# Side-chain swaps in a minibinder for Gp27

The target is Gp27, from Loessnervirus.

Target sequence: MKYELIPSELSELKGRVNRRDERMTYIRRNKSDDNTVGIRIGDDYVRIDVDLLMVAIEGSNSIDDKRIKALEEAHATLEKVANGLLPKG

Starting minibinder: MSRRRRRRPRELERVELPGGVVVRAFAAYSEEKGEYELPILPYRPEEEEAAEEALLEEYTGEEPEPSDEGLDITLEELREMQEVLGRRYAAAQ

All structures and binding effects described here are computed, not measured.

## E80Y and M81R

In the binder's second helix, E80 forms a salt bridge with target R20, and M81 rests on target L53 and A56. What happens with tyrosine and arginine in their places?

Prediction: The candidate is far less likely to bind, by the model, and has no reliable placement. Losing a charge pair and pushing a charge onto a nonpolar patch could both contribute.

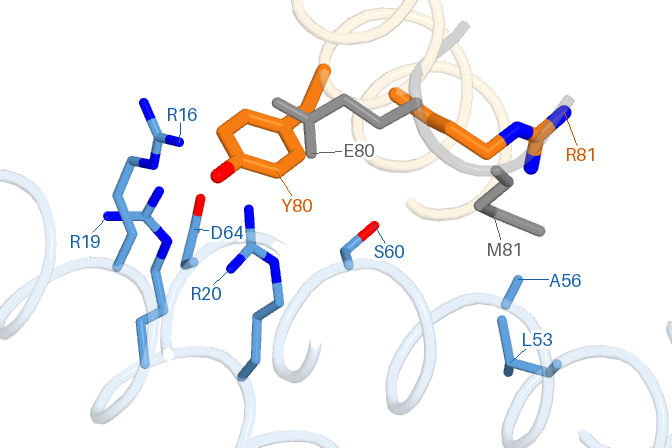
E80Y and M81R overlaid on the earlier pose near target R20, L53 and A56, with old side chains gray, new ones orange and target residues blue. Here and below, any dashes link polar atoms that lie close in one sampled model; the text counts only contacts that most of the models share.

## S67W and L85K

Binder loop residue S67 lies against target Y45, while L85 in the second helix meets target L52. How do tryptophan and lysine fare here?

Prediction: The pair is predicted to impair binding severely, leaving the complex uncertain. Tryptophan may crowd the loop, and lysine may suit its hydrophobic neighbor poorly.

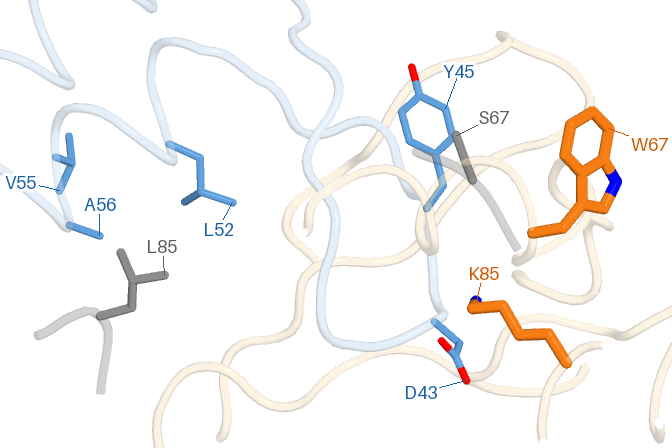
S67W and L85K overlaid on the earlier pose, with target Y45, L52, V55 and A56.

## L38K and E65L

Binder L38 touches target I41 and V46 and shares a backbone hydrogen bond with target R47. E65, another binder loop residue, has no steady partner. What if they become lysine and leucine?

Prediction: A much weaker binder is expected, with no dependable pose. Burying a charge at position 38 is a plausible cause, though the swaps are not tested separately.

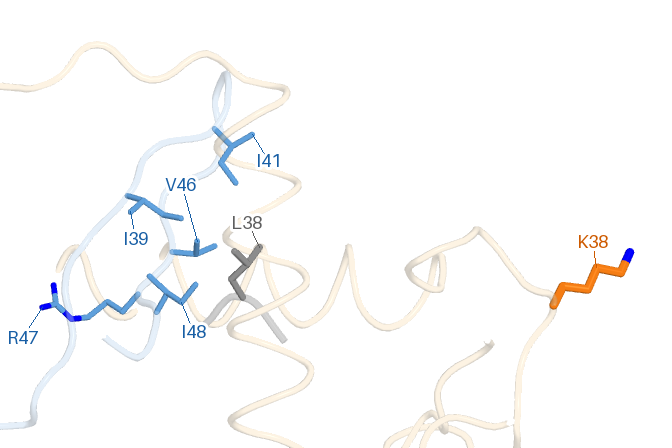
L38K superimposed on the earlier pose, beside target I41, V46 and R47.

## L12I and Y36F

L12, in the binder's first strand, grazes target I41 and D44. Y36, in its third, contacts target V46 and pairs backbones with target R47. What do two conservative swaps do?

Prediction: Together they are predicted to improve binding, and this candidate becomes the baseline. I12 now sits against target I41 and D44, while F36 keeps tyrosine's contacts. Isoleucine's branching may fit more snugly, but either swap could be responsible.

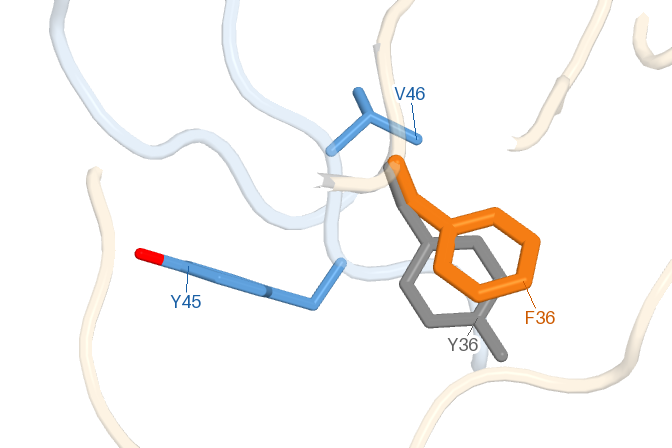
Y36F beside target Y45 and V46.

## A27M and F36L

A27, in the binder's second strand, only brushes target D44 and V46, while binder F36 meets target V46 and the R47 backbone. What comes of enlarging one and shrinking the other?

Prediction: The model finds binding less likely, so the baseline stands. M27 reaches target D44 and V46, and L36 retains the old contacts. However, binder I12 loses target I41 and D44, and binder L78 also loses I41. The new packing may come at the expense of the old.

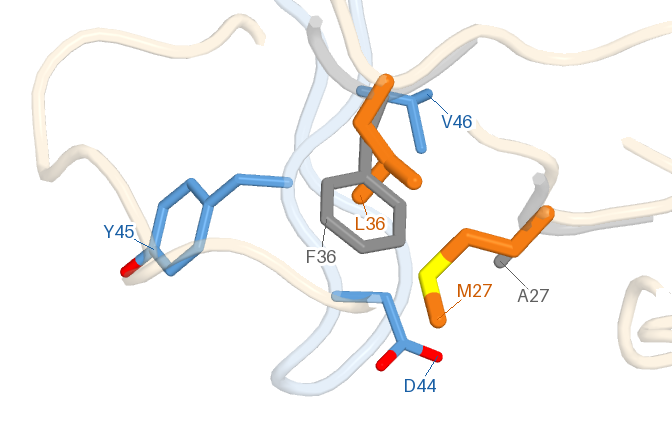
A27M and F36L with target D44, Y45 and V46.

## F36Y and I73L

Binder loop residue I73 nestles against target I39 and I41 and bonds to the target R40 backbone. What if it becomes leucine while binder F36, beside target V46 and R47, returns to tyrosine?

Prediction: This candidate is expected to be a far weaker binder and finds no convincing pose. Tyrosine at 36 is compatible with the starting interface, so suspicion falls on leucine's different shape at 73.

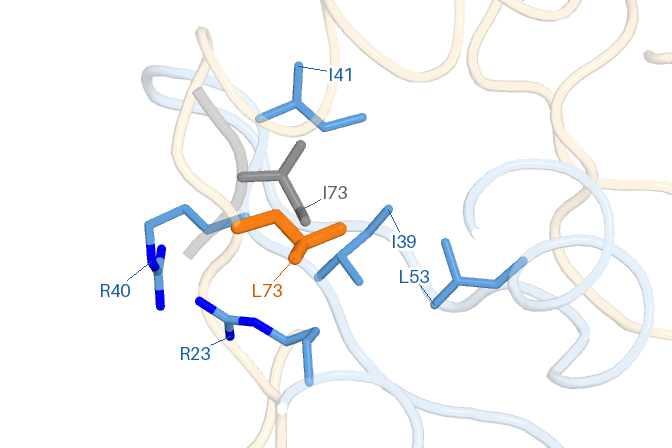
I73L among target R23, I39, R40 and I41.

## R10A and E80D

Binder R10, in the first strand, forms a salt bridge with target D44, as binder E80 does with target R20. How do shorter side chains compare?

Prediction: The swaps are predicted to impair binding greatly. A10 has no steady contact, and D80 hydrogen-bonds to target S60 instead of pairing with R20. Binder L38 and M81 gain contact with target I48, while binder V84 leaves target G59. Losing both salt bridges probably outweighs the gains.

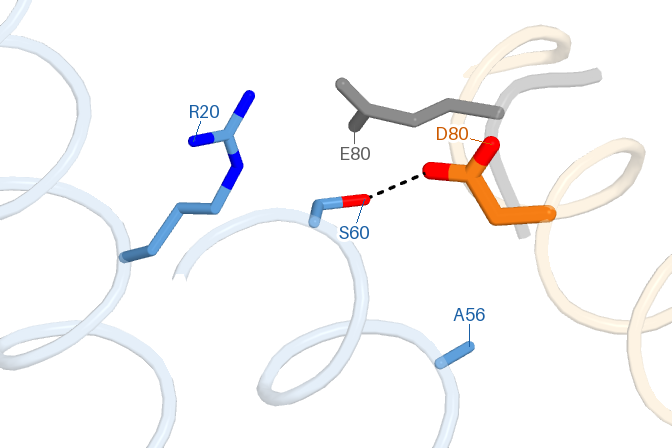
E80D with target R20, A56 and S60.

## I73L and L85I

Binder I73 contacts target I39, I41 and the R40 backbone, and binder L85 leans on target L52 and A56. Does exchanging these isomers matter?

Prediction: Binding becomes much less likely, by the model, and no clear pose emerges. Size and hydrophobicity are nearly unchanged, which points to shape. I73L now appears in two poorly rated candidates, although never alone.

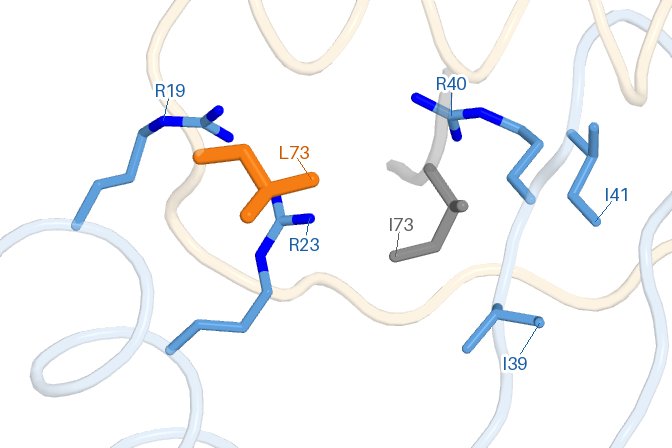
I73L overlaid on the earlier pose, near target R23, I39, R40 and I41.

## F36N

Binder F36 rests on target V46 and hydrogen-bonds to the backbone of target R47. What does a small, polar asparagine do here?

Prediction: The candidate is expected to be a stronger binder and becomes the baseline. N36 keeps both contacts, suggesting that a ring is unnecessary. The only addition puts binder E62 near the like-charged target D44, so the contacts do not explain the gain.

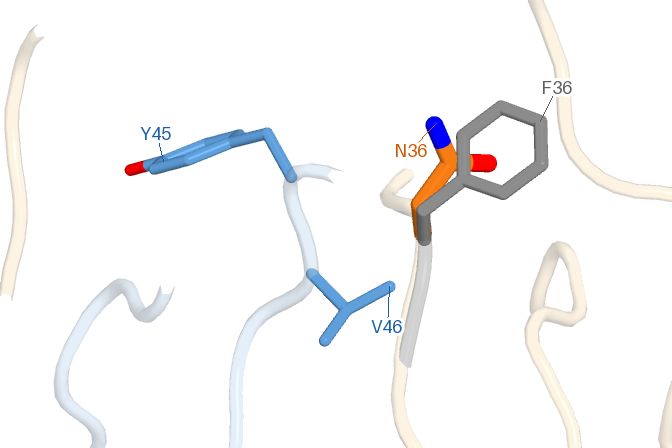
F36N next to target Y45 and V46.

## E37M and I73Y

E37, in the binder's third strand, skims target V46 and R47. Binder I73 sits on target I39 and I41 and bonds to the R40 backbone. What follows from methionine and tyrosine at these sites?

Prediction: The pair is predicted to improve binding, and both swaps join the baseline. M37 lies against target R47. Y73 keeps target I39 and the backbone bond, trading I41 for R23. Each may benefit from packing along an arginine's long side chain, but their shares cannot be separated.

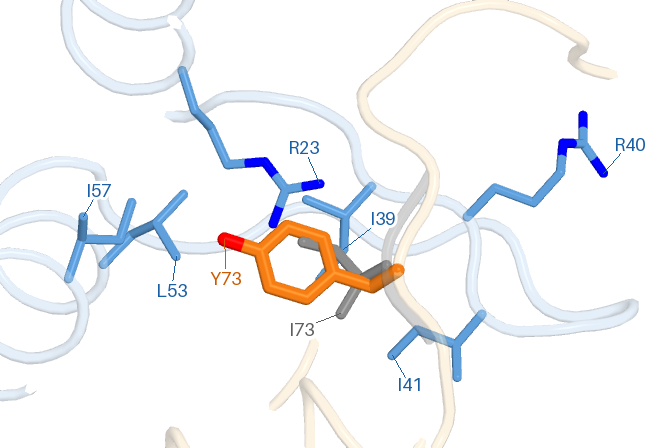
I73Y with target R23, I39, R40 and I41.

## E62K and Y73V

Binder loop residue E62 sits near target D44, also negative, while binder Y73 engages target R23, I39 and R40. What is the effect of a charge reversal plus a smaller side chain?

Prediction: Expected binding is about the same, and the baseline stays. K62 has no steady partner. V73 keeps the backbone bond and touches target I39 and I41, as isoleucine does. Valine branches like isoleucine, which may explain its fit, though the swaps could offset each other.

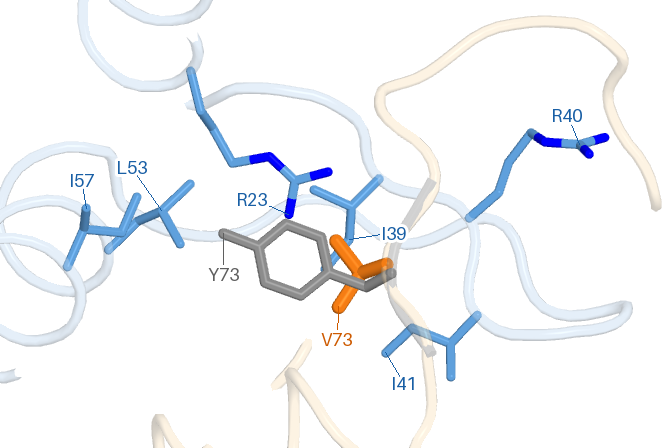
Y73V near target R23, I39, R40 and I41.

## D68S

Binder loop residue D68 makes only glancing contact with target R40. Does serine change anything?

Prediction: By the model, this candidate is about as likely to bind, and it is not kept. S68 adds a hydrogen bond to target R40 involving the backbone, and meets target Y45. These gains may merely balance the removal of a negative charge near arginine.

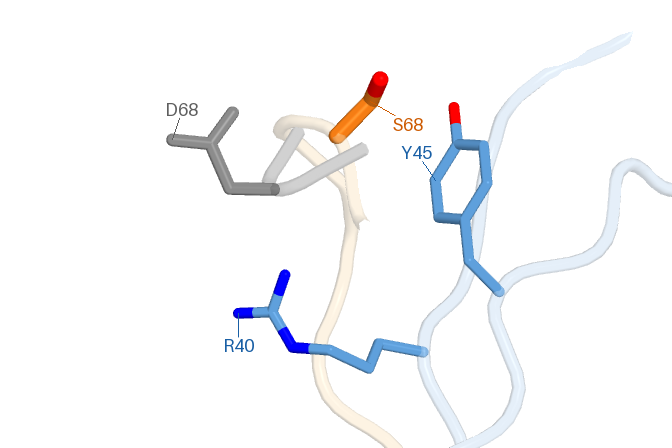
D68S beside target R40 and Y45.

## Y73S

Binder Y73 lies against target R23 and I39 and pairs backbones with target R40. What happens with serine, which has a hydroxyl but no ring?

Prediction: This single swap is predicted to impair binding sharply, leaving no trustworthy pose. Serine could still form the backbone bond, so the position appears to need side-chain packing too.

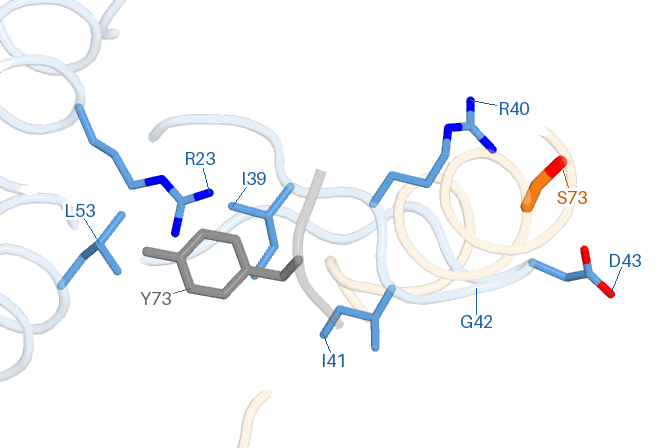
Y73S superimposed on the earlier pose, with target R23, I39, R40 and I41.

## E69N and Y73R

Binder loop residue E69 lightly touches target R40 and Y45, and binder Y73 meets target R23, I39 and R40. How do asparagine and arginine compare?

Prediction: A far weaker binder is expected, and its placement is unresolved. Arginine at 73 would bring positive charge near target R23 and the nonpolar I39, a likely mismatch, though E69N may contribute.

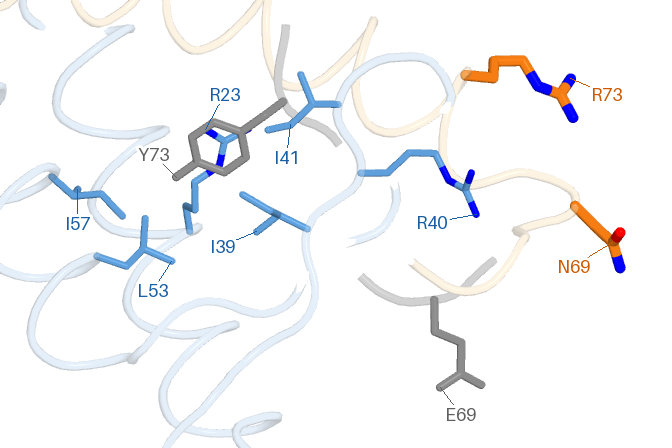
E69N and Y73R overlaid on the earlier pose, near target R23, I39, R40 and I41.

## N36Y

In the current baseline, binder N36 makes just its backbone hydrogen bond with target R47. What if the original tyrosine returns?

Prediction: Modelled binding is essentially unchanged, so N36 stays. Y36 makes the same bond, which suggests that the backbone matters more than the side chain in this setting.

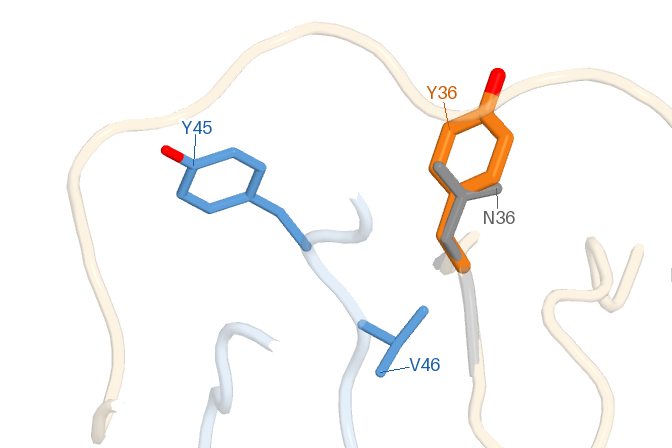
N36Y beside target Y45 and V46.

## R10E and E80L

Binder R10 and E80 form salt bridges with target D44 and R20, respectively. What comes of reversing the first charge and removing the second?

Prediction: The model makes binding far less likely and cannot settle on a pose. E10 would probably repel target D44, and leucine offers target R20 no opposite charge. As with R10A and E80D, both bridges change together, so their separate importance is unknown.

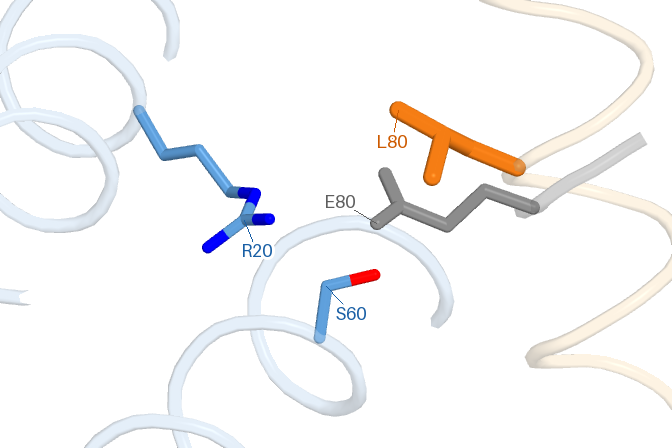
E80L overlaid on the earlier pose, with target R20 and S60.

## M37Y and E62K

Binder M37 rests on target R47, and binder E62 remains close to target D44. What do tyrosine and lysine bring?

Prediction: The candidate is expected to bind about as well as the baseline, which is retained. Y37 also lies against target R47, while K62 finds no lasting contact. Either large side chain seems to serve at 37, and removing the like-charge pairing brings no evident benefit.

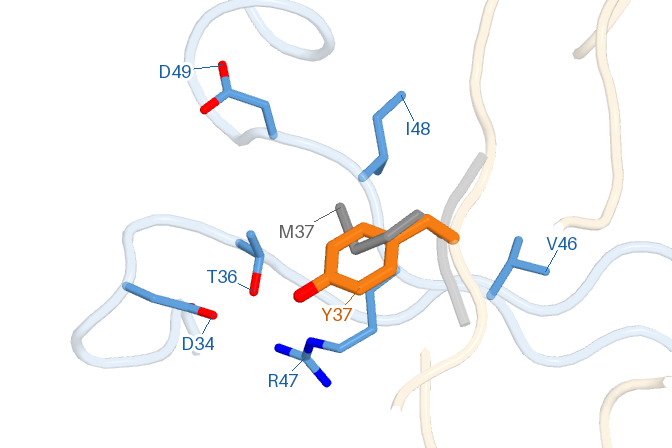
M37Y near target V46, R47 and I48.

## The design with L12I, Y36N, E37M and I73Y

The best candidate overall carries these four swaps. It is expected to be a far stronger binder than the starting design, and its interface is modelled with confidence.

Final minibinder: MSRRRRRRPREIERVELPGGVVVRAFAAYSEEKGENMLPILPYRPEEEEAAEEALLEEYTGEEPEPSDEGLDYTLEELREMQEVLGRRYAAAQ

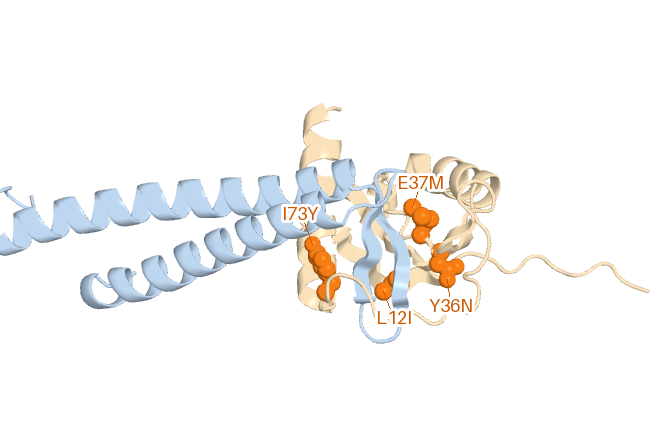
The whole final complex, with the target pale blue, the binder pale orange and the side chains that differ from the start as orange spheres.

## What Gp27 wants from a binder

The predictions favor backbone pairing with the target's strands: binder positions 36 and 38 with target R47, and binder 71 and 73 with the target stretch from G38 to R40. Nonpolar packing surrounds these bonds, with binder L38 on target I41 and V46, and binder L71 on target R23, Y26, I27 and I39.

At binder position 73, the model accepts tyrosine, isoleucine or valine. Serine is strongly disfavored, as are the paired swaps containing leucine or arginine. Position 37 suits methionine or tyrosine along target R47, while asparagine and tyrosine fare alike at 36 in the final design. Isoleucine at 12 may help, though it is never tested alone.

Along the binder's second helix, the predictions favor keeping the hydrophobic L78, M81, V84 and L85 against target I41, L52, L53 and A56. They also favor retaining the salt bridges from binder R10 to target D44 and binder E80 to target R20. Binder E77 supplies another, to target R23, but is never varied.

The changes to avoid, judging from paired swaps, are positive charges at binder 38, 81 or 85 and the joint loss of the bridges at 10 and 80. Extra contacts alone do not guarantee better predicted binding, especially when existing ones disappear.